Mutating a minibinder against Plasmodium 4a-hydroxytetrahydrobiopterin dehydratase

The target is 4a-hydroxytetrahydrobiopterin dehydratase from Plasmodium: MIIFDKNKINTLIPLWNYKIKENCYNYIERKIIFPSFSQAWKFMNEISEHNEKINHHCKYINDYNKVKIKIYTHTLKDITEKDIKLANIIDDTLKNYDHEIKKEKTINK

The starting minibinder is: ERIERLRREILDFFRRNLPPDISVRIVDARRRGDRYLAELIIGGRRLLNLLRKERRDGEVLFIIEVYPPD

Co-folded model of the target and the binder:
């Protein structure tokens, strides 16, 4: 099983952020702002169908028109090829939605 | 902390903010600490949700963690 590190994730899925939850797991995260709550939920419902089809799930955190998506492989507590595949499906699906991309700022000089 | 008021608040939030052709139904809801664990059917899909109620500008909103059902 291949584990993906930060550099590889930045290359393969540049709209996603590599994150570490210390003493727990590593994961990828994407934050999205939709024009409305309705669009945010339409999107989450659409991705849920893909979750079922590929038998790989993610966590959605919804704050009205904002959605944060967290993906990792629970059995390994890390990021695998399954997580990359789902991230690509999400990125492709988002092409059909009007949205803002919110990526965390890096404030290092 | 009445369960029926909780159900009504959750339903009102979704119905107010979703198109009327998207159905919303609550299968079960219960308190879990400072949050509420709710099994919802939205647009025909069953979802397990962990909800935290917030007030913003006098409006009731929910911060929602969505999980696949078992």

All structures and binding effects here are computed, not measured, and may be mistaken.

1. With the starting binder as the template, is p.Arg45Asp/p.Phe62Leu likely to harm binding? Yes, it is predicted to be very harmful. In the template, binder Arg45 lies against target Glu49, while binder Phe62 only grazes target Asn62. The mutant cannot be placed reliably on the target. Aspartate beside a glutamate suggests charge repulsion, although the Phe62 mutation may contribute too. The template stays.

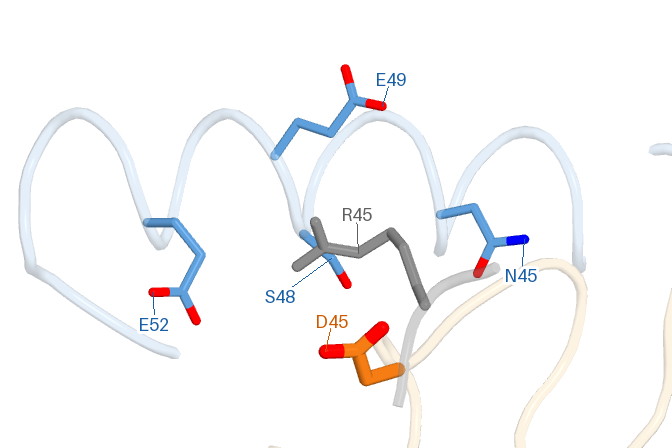
p.Arg45Asp is overlaid on the template's pose near target Asn45, Ser48, Glu49 and Glu52, with the old side chain gray, the new one orange and target residues blue. These views use one predicted model apiece and draw its polar contacts as dashes; a bond that most other predictions lack is treated as absent in the text.

2. Imagine a binder that differs from the template only by p.Leu47Val/p.Val66Met. How would its affinity compare? It is predicted to be higher. Binder residue 47 still touches target Trp41 as the smaller valine. Binder Met66 keeps the old contacts with target Trp41 and Tyr60, including the backbone hydrogen bond to Tyr60, and also reaches target Met44. The longer, flexible chain may fill this hydrophobic patch better, though neither mutation is tested alone. This mutant becomes the template.

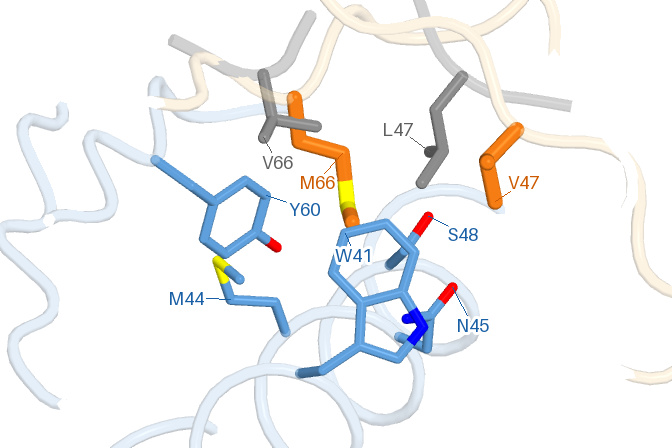
p.Val66Met and p.Leu47Val are shown with target Trp41, Met44 and Tyr60.

3. Should we keep or toss p.Leu18Phe/p.Arg45Tyr? Toss it, since predicted binding is far worse. The template's Leu18 sits in a loop against target Phe37, Ser38 and Trp41, and its Arg45 forms a salt bridge with target Glu49. No dependable complex emerges for the mutant. Tyrosine cannot supply that positive charge, and phenylalanine may crowd the loop.

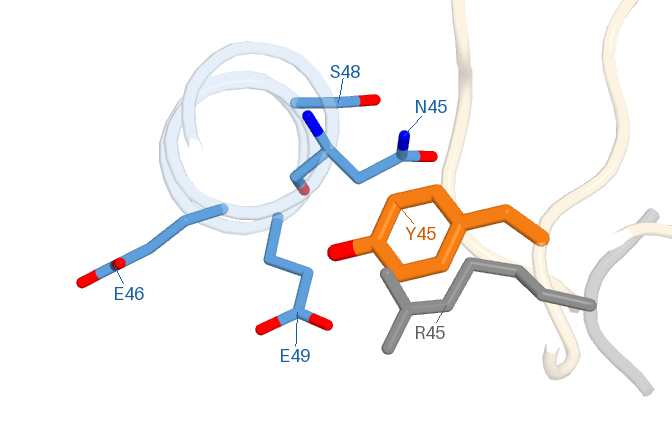
p.Arg45Tyr is overlaid on the template's pose beside target Asn45, Glu46, Ser48 and Glu49.

4. How does p.Phe14Met/p.Glu65Met change binding? It sharply erodes predicted binding. In the binder's helix, Phe14 touches target Phe37 and Trp41, whereas methionine reaches only Phe37. Binder residue 65 trades its salt bridge with target Lys59 for contact with target Ile61. Elsewhere, binder Arg45 gains target Ser48, but binder Leu18 leaves target Ser38 and binder Arg56 loses its salt bridge to target Asp63. Lost aromatic packing and charge pairing probably outweigh the additions.

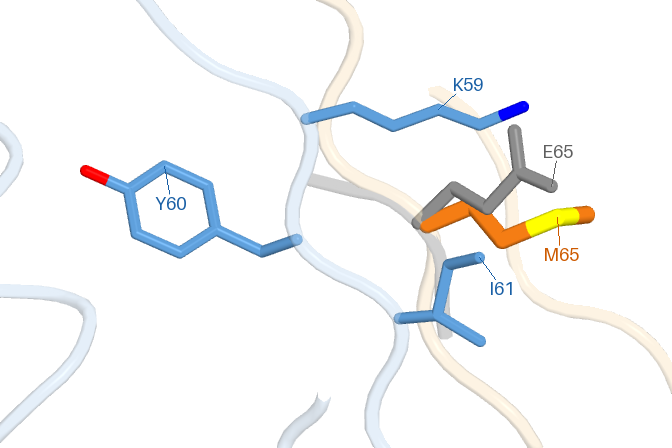
p.Glu65Met is shown beside target Lys59, Tyr60 and Ile61.

5. Would p.Leu18Tyr/p.Asn49Met be a gain or a loss for binding? A large loss is predicted. Binder Asn49 only brushes target Trp41 in the template, whereas binder Leu18 nestles against target Phe37, Ser38 and Trp41. The mutant's placement is too uncertain to yield contacts. An aromatic ring at binder position 18 again accompanies a steep drop, suggesting limited room there.

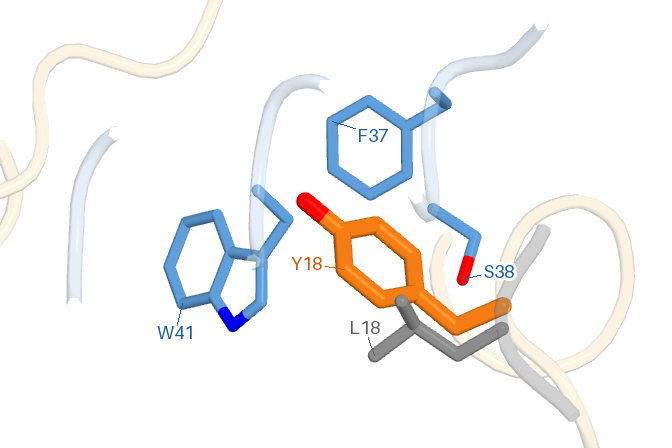
p.Leu18Tyr is overlaid on the template's pose near target Phe37, Ser38 and Trp41.

6. Is p.Phe13Val/p.Ile63Thr likely to be harmful to binding? Yes, severe harm is expected. The template's Phe13 rests against target Phe37 and Tyr64, and its Ile63 against target Asp63. The mutant has no trustworthy docked arrangement. Valine is probably too short to span those aromatic rings, and threonine offers less nonpolar surface than isoleucine, so either could be responsible.

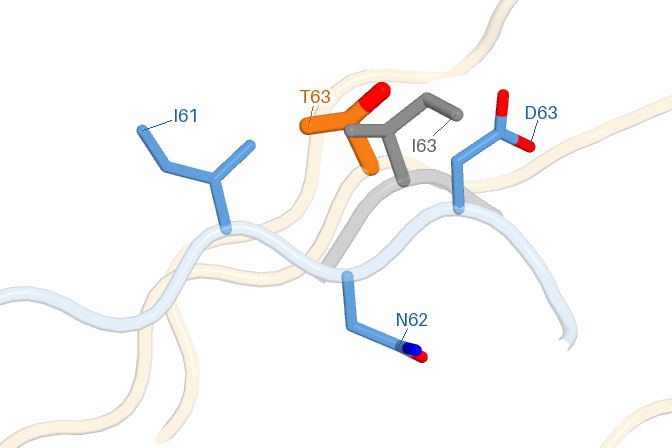
p.Ile63Thr is shown with target Ile61, Asn62 and Asp63.

7. Suppose the template changes only by p.Phe14Val/p.Glu65Val. How would affinity compare? It is computed to be much lower. The mutant cannot be positioned with confidence, but valine has neither the ring that binder Phe14 sets against target Phe37 and Trp41 nor the charge that binder Glu65 offers target Lys59. As in mutant 4, hydrophobicity alone seems insufficient at one or both positions.

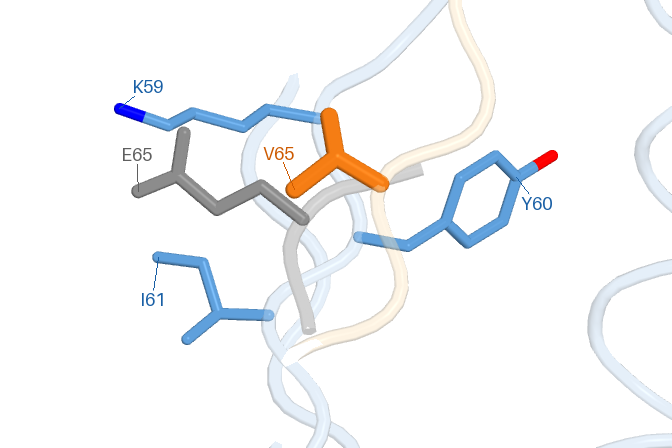
p.Glu65Val is overlaid on the template's pose beside target Lys59, Tyr60 and Ile61.

8. For binding, is p.Ile42Val/p.Asn49Leu one to keep or toss? Keep it, as predicted binding improves. Binder residue 42 still meets target Trp41 as valine, and binder Leu49 settles against that ring, which asparagine hardly reaches. Binder Ile64 meanwhile loses its contact with the same tryptophan. Replacing a polar amide with leucine plausibly covers the indole better, although the valine may share the credit. Both mutations enter the template.

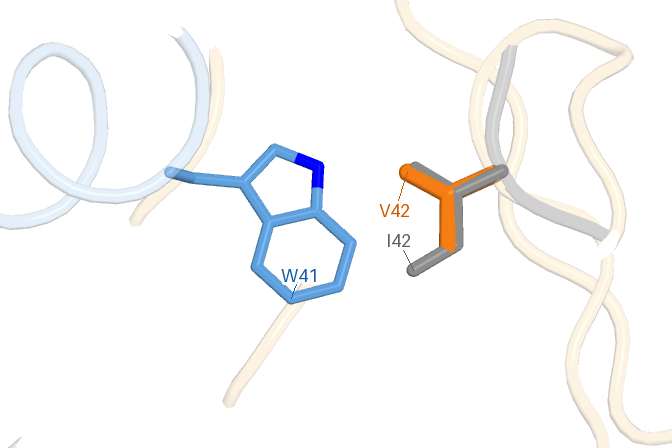
p.Ile42Val is shown next to target Trp41.

9. What does p.Ile63Trp/p.Met66Phe do to binding? It weakens modelled binding. Binder Trp63 retains contact with target Asp63 and adds Ile61. Binder Phe66 retains target Met44 and Tyr60, along with the backbone hydrogen bond, and reaches target Trp41, which methionine misses in this template. Binder Arg45 loses contact with target Asn45. These contacts do not readily explain the decline; touching more of the target need not mean fitting it better.

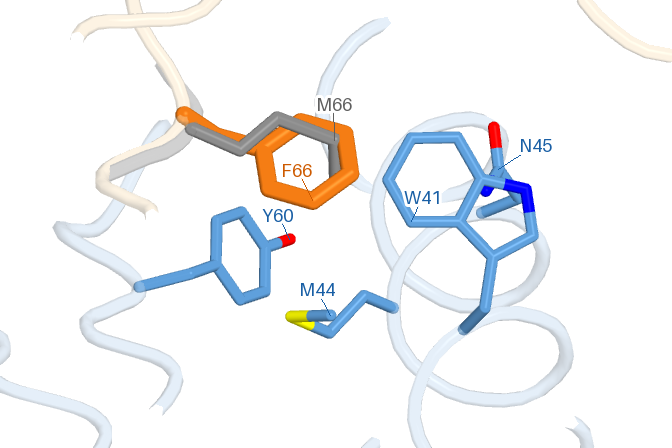
p.Met66Phe is shown among target Trp41, Met44, Asn45 and Tyr60.

10. Is p.Tyr36Phe/p.Leu61His a gain or a loss? Neither, as predicted binding is about the same. Binder residue 36 has no lasting target contact in either form. Binder His61 keeps leucine's contact with target Tyr64 and adds a hydrogen bond to target Asp63. That bond brings no evident net benefit in this pairing, and the template is unchanged.

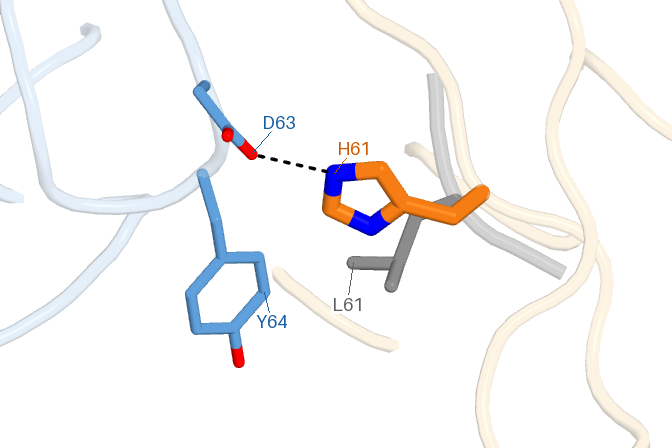
p.Leu61His is shown with target Asp63 and Tyr64.

11. Is p.Met66Ile/p.Pro69Arg likely to hurt binding? No, it is predicted to be neutral. Binder Ile66 preserves the packing and backbone hydrogen bond with target Tyr60 but loses target Met44. Binder Pro69 skims target Glu52 and His57, and arginine skims only Glu52. Binder Glu65 gains contact with target Ile61. The Met44 contact thus appears dispensable here, or its loss is offset. Neither mutation is carried forward.

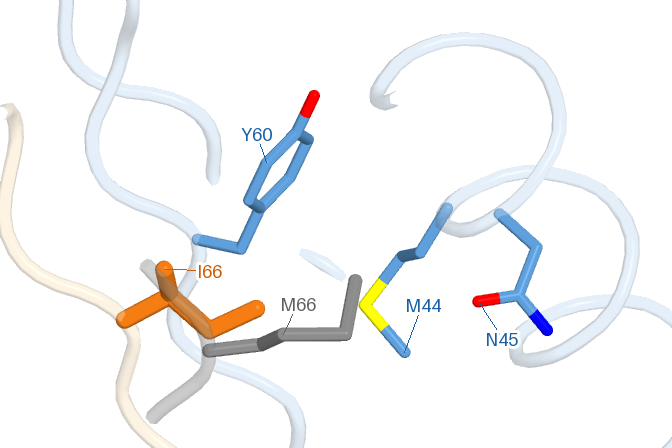
p.Met66Ile is shown near target Met44, Asn45 and Tyr60.

12. Picture the template with only p.Phe13Trp/p.Arg56Tyr added. Where would its affinity stand? Far lower, by prediction. Binder Trp13 touches target Phe37 and Tyr64 just as phenylalanine does, and binder Pro19 gains target Ser38. However, binder Arg56's salt bridge to target Asp63 disappears, and tyrosine finds no steady partner. The lost charge pair is a plausible cause, though the larger ring at position 13 may also fit poorly.

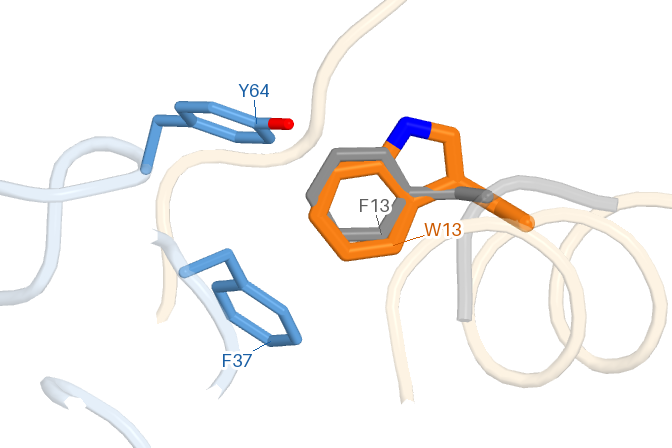
p.Phe13Trp is shown beside target Phe37 and Tyr64.

13. Do we keep or toss p.Phe13Trp/p.Leu18Pro? Toss it, because computed binding worsens greatly. Binder Phe13 and Leu18 both lean on target Phe37 in the template, and no reliable binding position emerges for the mutant. Proline would shorten the reach toward target Ser38 and Trp41 and constrain the loop. Tryptophan also appears in mutant 12, so it remains a suspect.

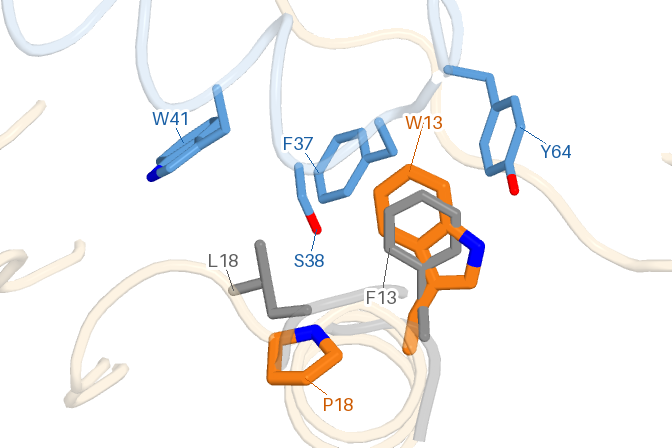
p.Phe13Trp and p.Leu18Pro are shown with target Phe37, Ser38, Trp41 and Tyr64.

14. Briefly, how does p.Phe14Val/p.Met66Ile alter binding? It badly erodes predicted binding. The template's Phe14 covers target Phe37 and Trp41, and its Met66 meets target Met44 and Tyr60. The mutant complex is too uncertain to inspect. Since isoleucine at position 66 is tolerated in mutant 11, removal of the Phe14 ring is the likelier cause, consistent with mutants 4 and 7.

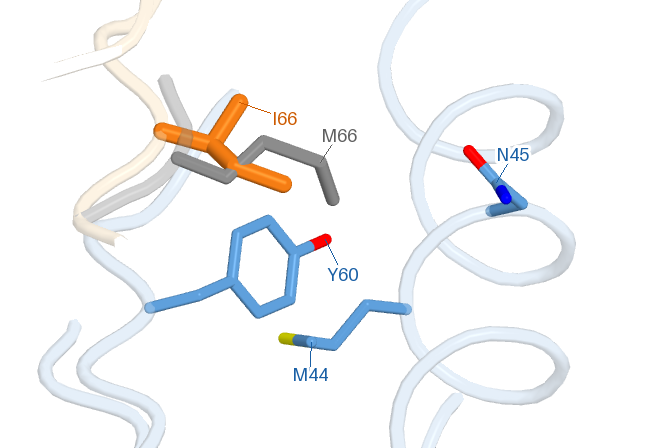
p.Met66Ile is shown alongside target Met44, Asn45 and Tyr60.

15. Would binding gain or lose from p.Tyr67Glu/p.Pro68Asn? Neither, according to the prediction. Binder residue 67 touches target Lys59 before and after, with no salt bridge from the glutamate. Binder Asn68 keeps proline's contact with target His57, adds target Asn51, and hydrogen bonds to the backbone of target His56 and Cys58. Perhaps these bonds merely repay the cost of displacing water and losing proline's rigidity. The template stays.

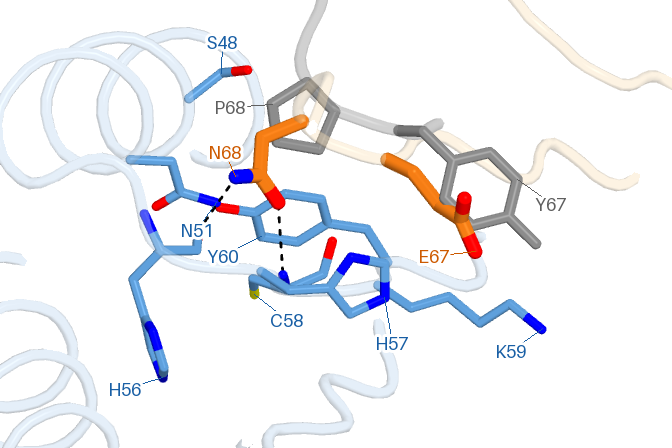
p.Pro68Asn and p.Tyr67Glu are shown with target Asn51, His56, His57, Cys58 and Lys59.

16. Is p.Leu61His/p.Tyr67Gln likely to damage binding? No, it is predicted to help. Binder His61 again adds a hydrogen bond to target Asp63 while staying against target Tyr64. Binder Gln67 gives up tyrosine's contact with target Lys59 and finds no stable replacement. Because the same histidine appears in neutral mutant 10, the benefit may depend on glutamine or on the combination; the contacts do not settle it. This mutant becomes the template.

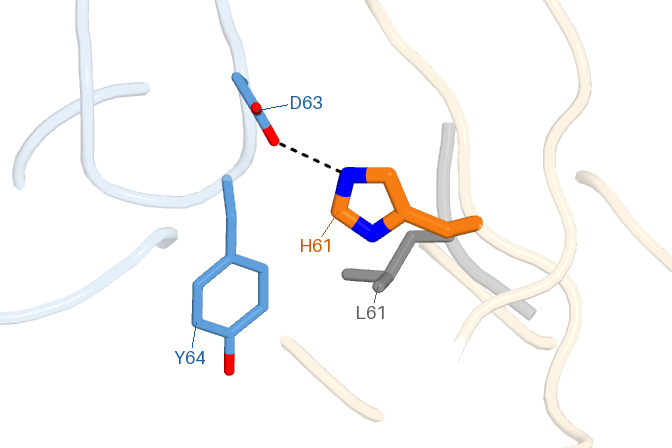
p.Leu61His is shown beside target Asp63 and Tyr64.

17. Imagine that p.Arg5Glu/p.Val60Pro is the only difference from the template. How would affinity compare? It is expected to be roughly unchanged. Neither binder position 5, in the helix, nor position 60, in the fourth strand, steadily touches the target before or after. That probably explains why even a charge reversal and a proline are tolerated. Neither is adopted.

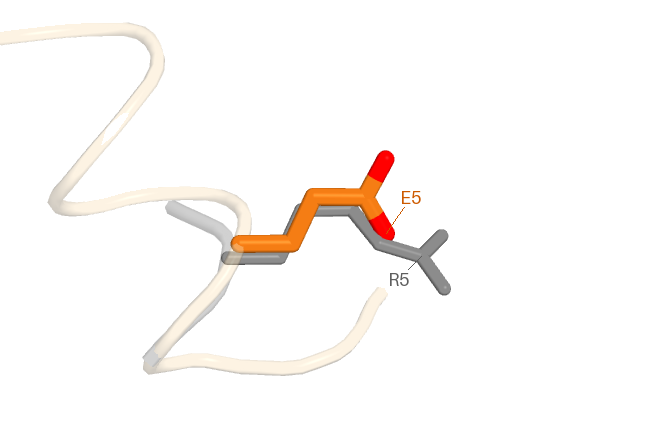
p.Arg5Glu is shown with no target residue near enough to draw.

18. Keep or toss p.Leu49Phe/p.Ile64Lys? Toss, since modelled binding is far worse. Binder Phe49 still meets target Trp41. Binder Lys64 retains target Phe37 and the backbone hydrogen bond to target Asn62, adding packing and further hydrogen bonding with Asn62. Yet binder His61, Met66 and Pro69 lose contact with target Tyr64, Trp41 and Glu52, respectively. A charge in hydrophobic surroundings, a bulkier ring, or both may unsettle the wider interface.

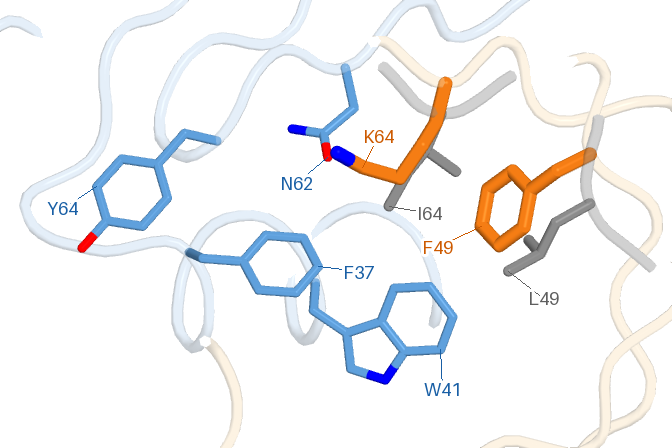
p.Ile64Lys and p.Leu49Phe are shown with target Phe37, Trp41, Asn62 and Tyr64.

19. How does p.Leu18Met/p.Met66Ile affect binding? It reduces predicted binding. Binder Met18 touches target Phe37, Ser38 and Trp41, as leucine does. Binder Ile66 holds target Tyr60 but loses Trp41 and Met44, both reached by methionine in this template. Binder Pro19 gains target Ser38, while binder Phe13 loses target Tyr64. Given mutant 11, the change at position 18 may matter more, though thinner packing at 66 could contribute.

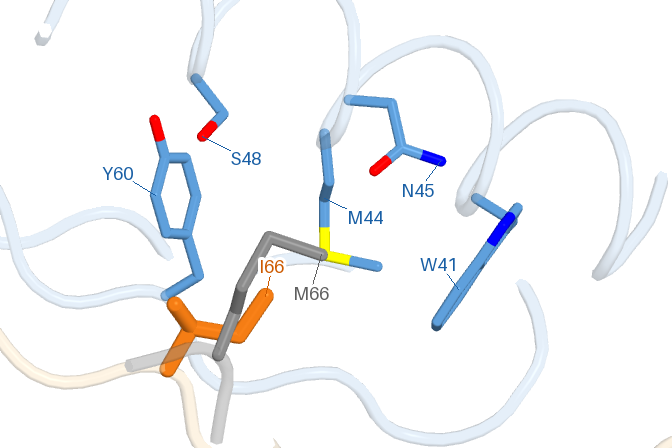
p.Met66Ile is shown among target Trp41, Met44 and Tyr60.

The best design is mutant 16, which carries p.Ile42Val/p.Leu47Val/p.Asn49Leu/p.Leu61His/p.Val66Met/p.Tyr67Gln relative to the start. Its interface is modelled with confidence, and it is predicted to bind far better than the starting binder.

Its sequence is: ERIERLRREILDFFRRNLPPDISVRIVDARRRGDRYLAELIVGGRRVLLLLRKERRDGEVHFIIEMQPPD

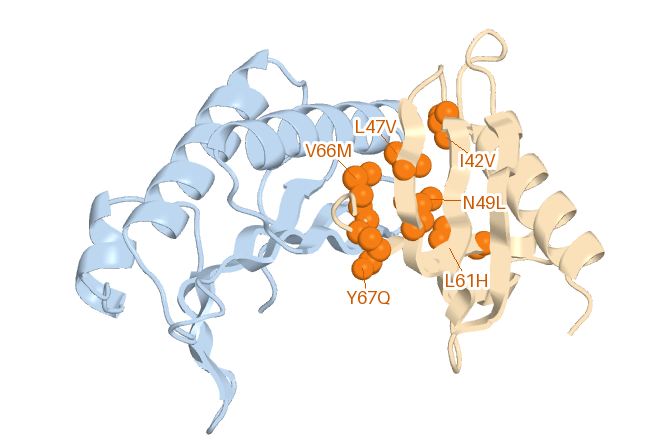
The final complex has the target in pale blue and the binder in pale orange, with side chains that differ from the start as orange spheres.

What, then, does this target want? The predictions favor close hydrophobic cover over its Phe37 and Trp41. The binder supplies this with aromatic Phe13 and Phe14 and aliphatic Leu18, Val42, Val47, Leu49 and Ile64. They also favor a binder strand paired with the target's, with backbone hydrogen bonds from binder Ile64 and Met66 to target Asn62 and Tyr60. Methionine suits position 66, though isoleucine can be tolerated.

Around that core, the favored designs match polar partners: binder Arg45 with target Glu49, binder Arg56 and His61 with target Asp63, binder Glu65 with target Lys59, and binder Asn17 with target Tyr64.

Because the mutations come in pairs, individual blame remains an inference. Still, the predictions argue against replacing binder Phe13, Phe14 or Leu18, removing the salt bridges, putting a charge at position 64, or adding large rings at 49, 63 or 66. They favor side chains that fit the aromatic patch while preserving the charge pairs, and do not reward extra contacts for their own sake.